Engineer: An arginine on a helix of our target, a Paenibacillus transcriptional regulator, meets both chains of an antibody Fv.

The target sequence is: MRLSQKSLEIACSILNYQNKRGMPPTVDEIRNFVGLRNRSTVYAHLKKLKEEGVVDWVSGESRTLNVLRSDFVVSEYARLLHEKRSDYIYK

The starting antibody is: VH: EVQLLESGGGLVQPGGSLRLSCAASGFTSSSDFSSWVRQAPGKGLELVSDIFTDDFLTATYYSDSVKDRFTISRDDSKNTLYLQMNSLRAEDTAVYYCTVEKPGRRPYWGQGTLVTVSS VL: DIQLTQSPSSLSASVGDRVTITCRASQSVTSSGKNRLHWYQQKPGKAPKLLIYRGSNLFSGVPSRFSGSGSGTDFTLTISSLQPEDFATYYCQHLLSMPFTFGGGTKVEIK

Folding the sequences together gives this model.
């Protein structure tokens, strides 16, 4: 299963916020952290993540986002970071 | 130019602990990859641990041979990479190198520090 | 974990010989069209030095007698005309996924 970098950034942001604050972030907090202009773009990523079984939430309730596959998110984002590593020495 | 200087090696008994440090003159980005690589006398290179940090994740990895005994960490305010080594075994005897990979630059290696684990 | 198998483990050759060293990975280390494999040279008592990055790219300052080729699981380091200063051990390393393992090394001795 392959998720976009932005989807994985969103999932990581949920994990980091939960770890630091003891509660899930709001969609606006995610939008700011990942540098997106519109909430609708964040929701599109969240829907994709939910379709893949990575996140879940309670409809209509704030601060209910939950990452169901945290080890997968961490390992997949780390994989993307390591792909970027080879770009560091191209030049 | 990045210069790396390892320290903290020495002689230690089995079951002991040791903390290696790698001082760097050029951690200019939080997106650097940093590693510890070891080489037992007369043997090849073995990756021990790797660490990467960006705005969204700190990722660490450990070889199976050191998992749960060694801990890699970074202190960016001191430009220093650490390796905490616990429950040391004779097979951990090696020269330990730190490495840093920065955007657009070659990988940099320190000159290594010797760790000897024996009775 | 990805295993890298180098062949030969050692060799002896004369100055001027063409030397070929291979590295075989237990799975492909090619991703997004890039060969995520590096070659290092290490002389006794010294830290390794990068020779070839991403399978075939010669690093700056490395003599042109060094070259790399291959893709997927099979990679080759070639020294077209061996020089006395090329006495060293050569390692491949993959950077596809952690752990970024090394091959077992190939020791090159000059006759």
């Amino acid at each position: 299963m392959r998720l976009s970098q932005k989807s994985l950034e969103i999932a990581c942001s949920i994990l980091n916020y939960q770890n630091k604050r003891g509660m899930p972030p709001t969609v606006d907090e995610i939008r700011n952290f990942v540098g997106l202009r519109n909430r609708s773009t964040v929701y599109a990523h969240l829907k994709k993540l939910k379709e893949e079984g990575v996140v879940d939430w309670v409809s209509g309730e704030s601060r209910t986002l939950n990452v169901l596959r945290s080890d997968f998110v961490v390992s997949e984002y780390a994989r993307l970071l390591h792909e970027k590593r080879s770009d560091y020495i191209y030049k | 130019e990045v210069q790396l200087l390892e320290s903290g090696g020495g002689l230690v008994q089995p079951g002991g602990s040791l903390r290696l440090s790698c001082a760097a003159s050029g951690f200019t980005s939080s997106s650097d990859f940093s590693s510890w690589v070891r080489q037992a006398p007369g043997k090849g290179l073995e990756l021990v641990s790797d660490i990467f940090t960006d705005d969204f994740l700190t990722a660490t990895y450990y070889s199976d041979s050191v998992k749960d005994r060694f801990t890699i960490s970074r202190d960016d305010s001191k430009n220093t990479l650490y390796l905490q080594m616990n429950s040391l075994r004779a097979e951990d005897t090696a020269v330990y190198y730190c490495t840093v990979e920065k955007p657009g630059r070659r990988p940099y290696w320190g000159q290594g520090t010797l760790v000897t684990v024996s009775s | 974990d990805i295993q890298l198998t180098q062949s030969p483990s050692s060799l002896s050759a004369s100055v001027g010989d063409r030397v070929t060293i291979t590295c075989r990975a237990s799975q492909s280390v090619t991703s997004s069209g890039k060969n995520r494999l590096h070659w290092y040279q290490q002389k006794p008592g010294k830290a390794p030095k990068l020779l070839i990055y991403r399978g075939s790219n010669l690093f700056s300052g490395v003599p042109s007698r060094f070259s790399g080729s291959g893709s997927g699981t099979d990679f080759t380091l070639t020294i077209s005309s061996l020089q006395p200063e090329d006495f060293a051990t050569y390692y491949c390393q993959h950077l596809l996924s952690m752990p970024f393992t090394f091959g077992g090394g190939t020791k090159v001795e000059i006759k």

Analyst: That is target Arg85, salt-bridged to heavy-chain Asp50 and Glu101, numbering sequentially along each chain. All structures and binding outcomes here are computed, not measured.

Engineer: The first candidate combines heavy-chain P103T and G104A with light-chain S32D. The proline rests against target Tyr88, the glycine hydrogen-bonds to its backbone, and the serine has no steady contact. What happens?

Analyst: Predicted binding is reduced, with no reliable pose. Replacing proline and glycine may reshape CDR-H3 beside Tyr88.

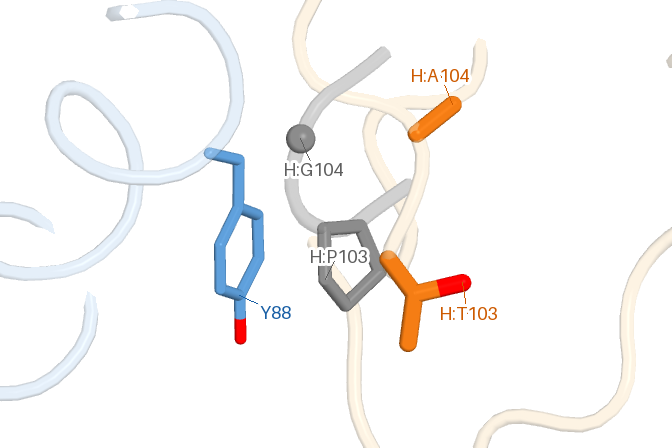
Heavy-chain G104A and P103T are overlaid on the earlier pose near Tyr88, with old side chains gray, new ones orange and target residues blue. The close-ups each come from a single predicted structure, whose polar contacts are dashed; the text follows the consensus of the predictions, so the two can differ.

Engineer: What about light-chain F100Y, whose original ring touches target His82 and Arg85?

Analyst: It ranks lower than the starting design, our incumbent. The placement is uncertain, so contacts cannot explain the hydroxyl's effect.

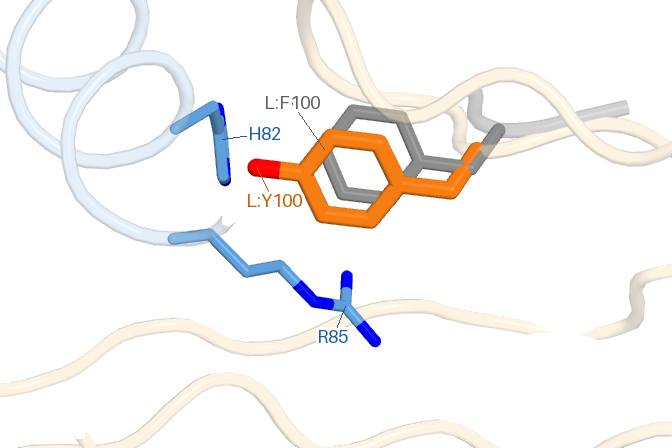
Light-chain F100Y is overlaid on the earlier pose beside target His82 and Arg85.

Engineer: Next come heavy-chain F33W and E101A with light-chain R54T. The phenylalanine contacts target Leu81, His82, Arg85 and Tyr88; the glutamate pairs with Arg85, the arginine with Asp87.

Analyst: These are expected to hurt. No dependable pose emerges, but removing salt-bridge partners is a plausible cause.

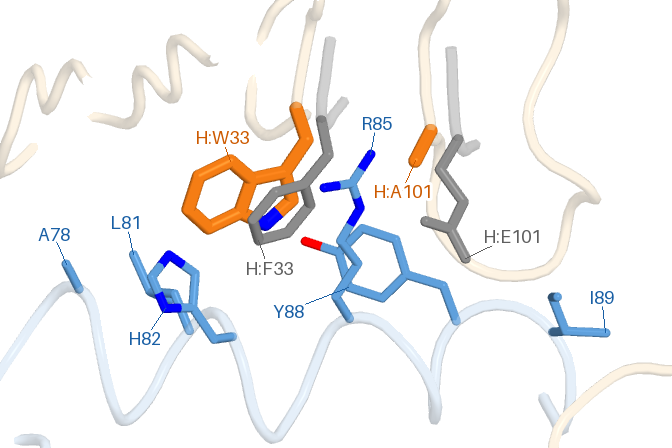
Heavy-chain F33W and E101A appear with target Leu81, His82, Arg85 and Tyr88.

Engineer: And heavy-chain F56Y? This CDR-H2 ring lies against target Glu9, Phe33, Val34 and Tyr77.

Analyst: Predicted binding is essentially unchanged, so the incumbent stays. The Val34 contact and backbone hydrogen bonds to target Asn16 and Tyr88 disappear, but the remaining aromatic packing apparently suffices.

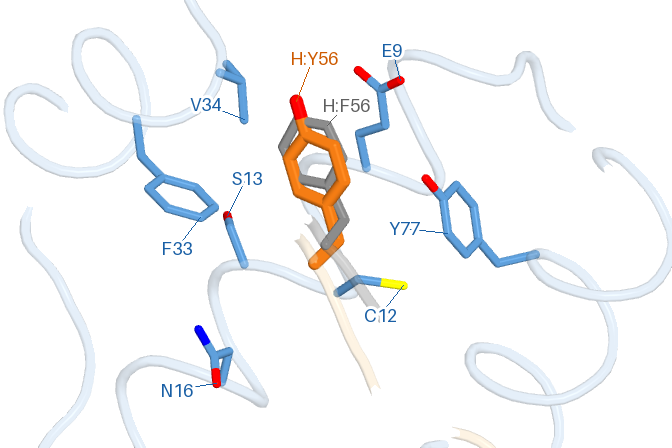
Heavy-chain F56Y is shown among target Glu9, Asn16, Phe33, Val34 and Tyr77.

Engineer: Heavy-chain S31E, F33Y and G104I all replace residues touching target Tyr88. How do they fare?

Analyst: The candidate is predicted to bind worse and cannot be placed confidently. Branched isoleucine might disturb the backbone hydrogen bond that glycine makes.

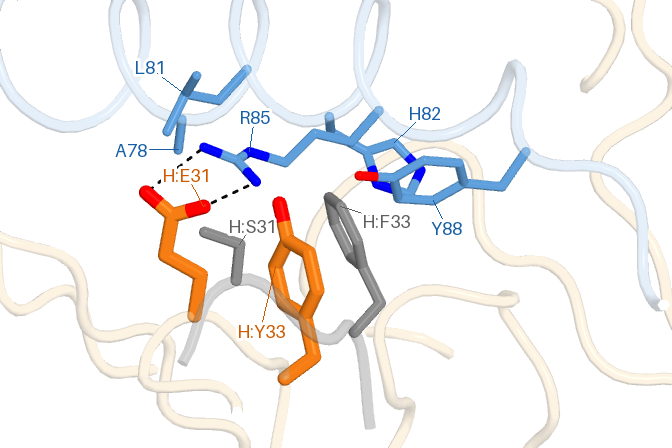
Heavy-chain F33Y and S31E appear near target His82, Arg85 and Tyr88.

Engineer: Consider heavy-chain P103V and R106V with light-chain R54W. Heavy-chain Pro103 touches target Tyr88, heavy-chain Arg106 has no steady partner, and light-chain Arg54 meets target Ser86 and Asp87.

Analyst: This ranks lower, without a trustworthy pose. Tryptophan cannot replace the charge pairing with Asp87, which may contribute.

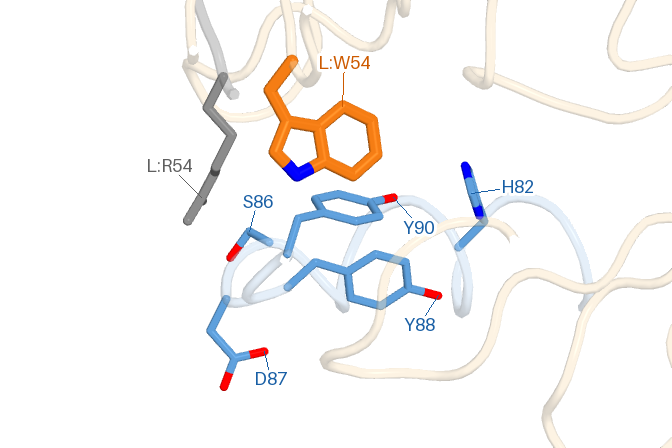
Light-chain R54W is drawn with target Ser86, Asp87 and Tyr90.

Engineer: What of heavy-chain L57W and E101R with light-chain L95W? The first position covers target Val74, Tyr77 and Ala78; the others touch Arg85.

Analyst: They are predicted to impair binding. The geometry is unresolved, though a positive charge facing Arg85 would probably repel it.

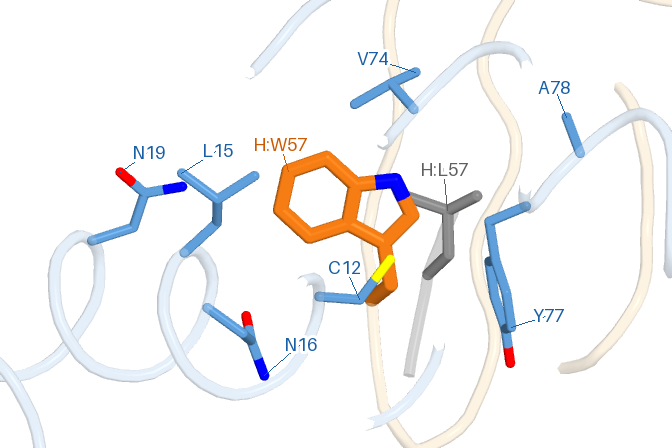
Heavy-chain L57W appears beside target Val74, Tyr77 and Ala78.

Engineer: Now heavy-chain F33L, D55L and E101I. The phenylalanine and glutamate contact target Arg85, while the aspartate grazes Asn16.

Analyst: Predicted binding is reduced, and no clear pose forms. Losing both a ring and a negative charge may leave Arg85 poorly accommodated.

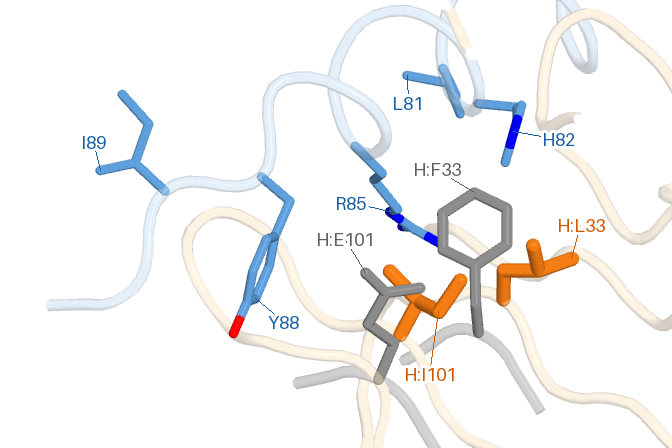
Heavy-chain F33L and E101I are shown with target Leu81, Arg85 and Tyr88.

Engineer: How about heavy-chain D54N and R106N with light-chain F100Y? The aspartate hydrogen-bonds to target Tyr77, the arginine lacks a stable contact, and the ring touches His82 and Arg85.

Analyst: Predicted binding is improved, making this the incumbent. Heavy-chain Asn54 keeps its hydrogen bond, heavy-chain Asn106 brushes target Tyr90 and Lys91, and light-chain Tyr100 hydrogen-bonds to the backbone of target His82. Since F100Y alone ranks lower, the gain presumably comes from the other mutations or the combination.

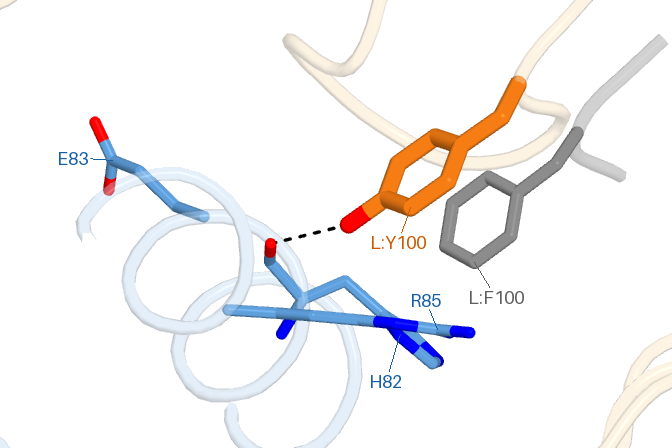
Light-chain F100Y is drawn beside target His82, Glu83 and Arg85.

Engineer: Take heavy-chain F33Y, F52E and F56Y. The first two rings share target Leu81, and the third reaches Tyr77 and its surroundings.

Analyst: That ranks below the new incumbent, with no credible placement. F56Y alone is neutral in the starting design, so a charge against hydrophobic Leu81 or the hydroxyl from F33Y is more suspect.

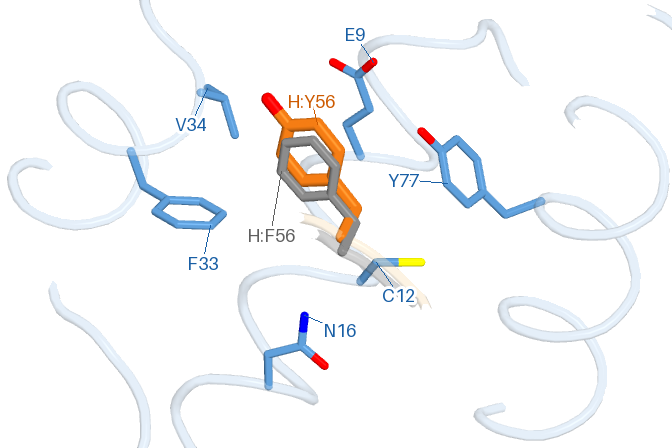
Heavy-chain F56Y appears with target Glu9, Phe33, Val34 and Tyr77.

Engineer: And heavy-chain F52H and L57F with light-chain K34T? The phenylalanine touches target Leu81, the leucine Val74, Tyr77 and Ala78, and the lysine pairs with Asp87.

Analyst: Predicted binding is sharply reduced. The pose is uncertain; altered hydrophobic packing and a missing salt bridge could both matter.

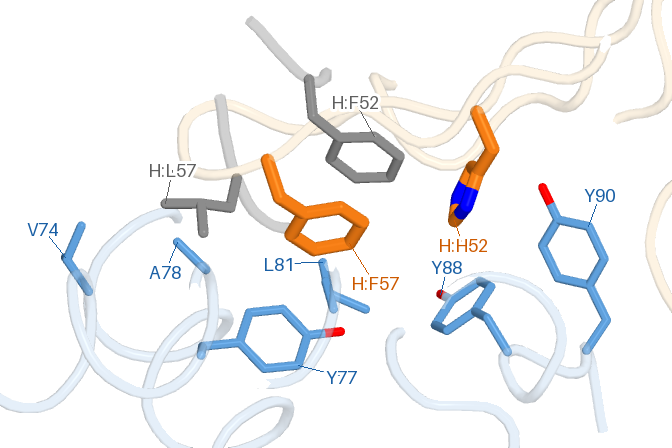
Heavy-chain L57F and F52H are shown near target Val74, Tyr77, Ala78 and Leu81.

Engineer: Next are heavy-chain S29F and R105P with light-chain V29I. Only the arginine reaches the target, skimming Ile89 and Tyr90.

Analyst: This ranks higher and becomes the incumbent. The proline just grazes target Lys91 and the others make no steady contact, so contacts do not explain it. Proline might stiffen CDR-H3, but its effect is not isolated.

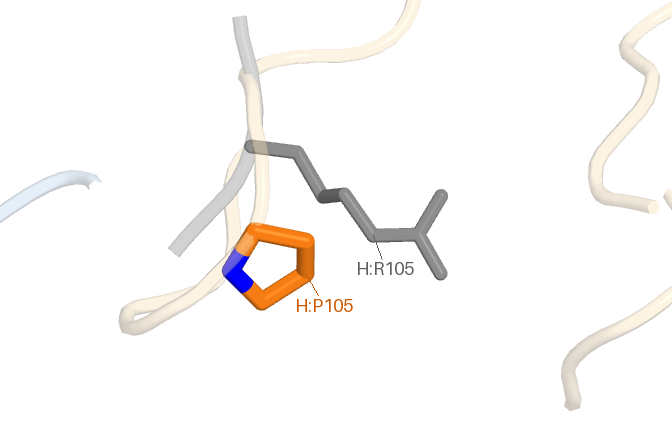
Heavy-chain R105P is shown with no target residue close enough to draw.

Engineer: What does heavy-chain F33S do alone? The ring currently rests on target Leu81, His82 and Arg85.

Analyst: It is expected to hurt badly, leaving no reliable pose. Serine is probably too small and polar to cover that helix face.

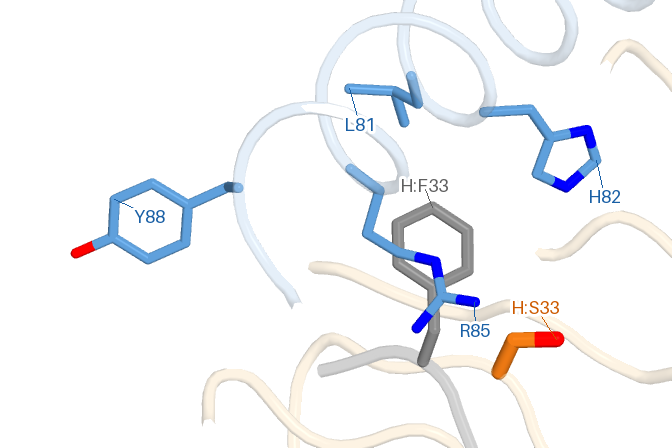
Heavy-chain F33S appears with target Leu81, His82, Arg85 and Tyr88.

Engineer: And heavy-chain P107N, where proline lies against target Tyr90?

Analyst: Predicted binding is greatly improved, and this becomes the incumbent. Asparagine hydrogen-bonds to Tyr90. Heavy-chain Ser31 regains its backbone bond to target Tyr88, while heavy-chain Phe33 trades target Leu81 and His82 for Tyr88 and Ile89. A polar partner for Tyr90 seems to help seat the target's end segment.

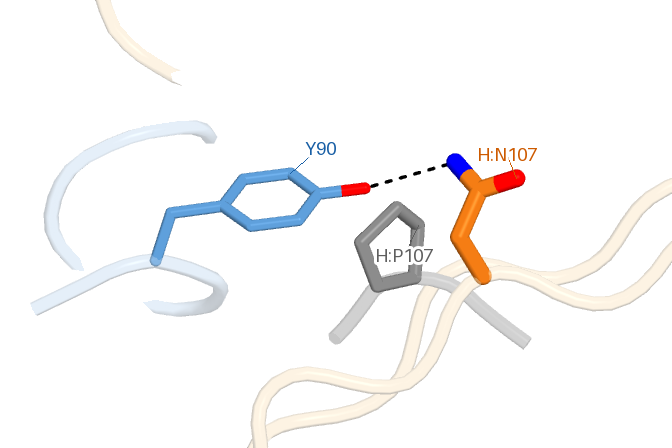
Heavy-chain P107N is drawn beside target Tyr90.

Engineer: Consider heavy-chain D55N and E101D with light-chain R36Y. The aspartate grazes target Asn16, the glutamate engages Arg85, Ile89 and Tyr90, and the arginine bonds to Ser86 and Asp87.

Analyst: It ranks far lower. Heavy-chain Asn55 stays peripheral. The shorter heavy-chain Asp101 keeps its polar bonds but stops packing against target Tyr90, which also loses its bond to heavy-chain Asn107. Light-chain Tyr36 offers target Asp87 a hydrogen bond instead of a salt bridge. Together these probably loosen the end segment.

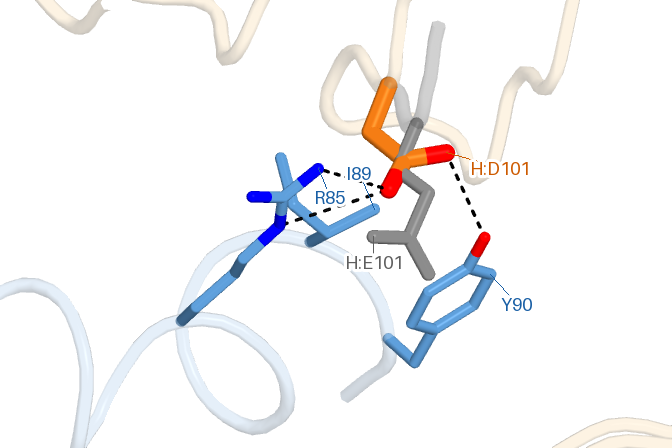
Heavy-chain E101D appears with target Arg85, Ile89 and Tyr90.

Engineer: What about heavy-chain S31L, S35A and L57F? The first serine's backbone bonds to target Tyr88, the second brushes Arg85, and the leucine touches Val74 and Tyr77.

Analyst: The candidate is predicted to bind far worse. The Tyr88 bond survives and the new ring also reaches target Cys12, Ala78 and Leu81, but alanine makes no steady contact and heavy-chain Phe56 loses its backbone bond to target Asn16. Extra bulk may displace CDR-H2, though no mutation can be singled out.

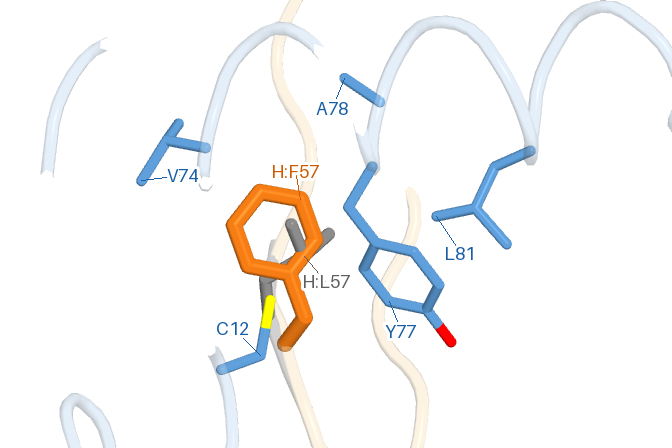
Heavy-chain L57F is shown among target Cys12, Val74, Tyr77, Ala78 and Leu81.

Engineer: Which design is best overall?

Analyst: The incumbent carrying heavy-chain S29F, D54N, R105P, R106N and P107N with light-chain V29I and F100Y. It ranks far higher than the start, with a confidently predicted interface.

Its sequence is: VH: EVQLLESGGGLVQPGGSLRLSCAASGFTFSSDFSSWVRQAPGKGLELVSDIFTNDFLTATYYSDSVKDRFTISRDDSKNTLYLQMNSLRAEDTAVYYCTVEKPGPNNYWGQGTLVTVSS VL: DIQLTQSPSSLSASVGDRVTITCRASQSITSSGKNRLHWYQQKPGKAPKLLIYRGSNLFSGVPSRFSGSGSGTDFTLTISSLQPEDFATYYCQHLLSMPYTFGGGTKVEIK

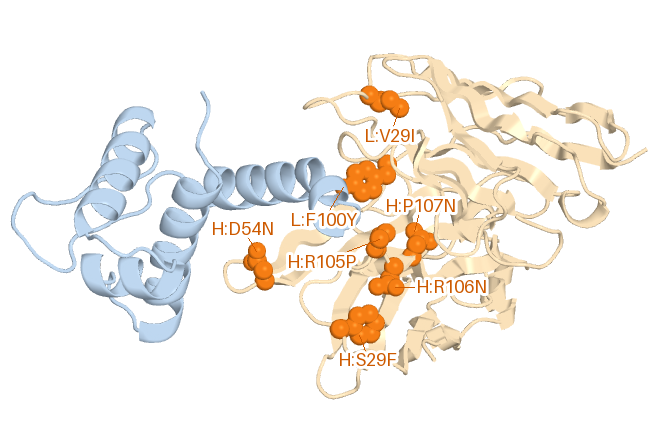
The final complex shows the target pale blue, the binder pale orange and side chains differing from the start as orange spheres.

Engineer: What does this target want from a binder?

Analyst: The predictions favor complementary charges: acidic heavy-chain Asp50 and Glu101 at target Arg85, and basic light-chain Lys34 and Arg36 at target Asp87. They favor hydrophobic packing from heavy-chain Phe33, Phe52 and Leu57, an aromatic ring at heavy-chain position 56, and a hydrogen bond from heavy-chain Asn107 to target Tyr90.

Single mutations most clearly support that asparagine and warn against shrinking heavy-chain Phe33 to serine. Combined mutations suggest, less certainly, avoiding lost charge pairs, larger residues at heavy-chain position 57, and replacements for heavy-chain Pro103 and Gly104.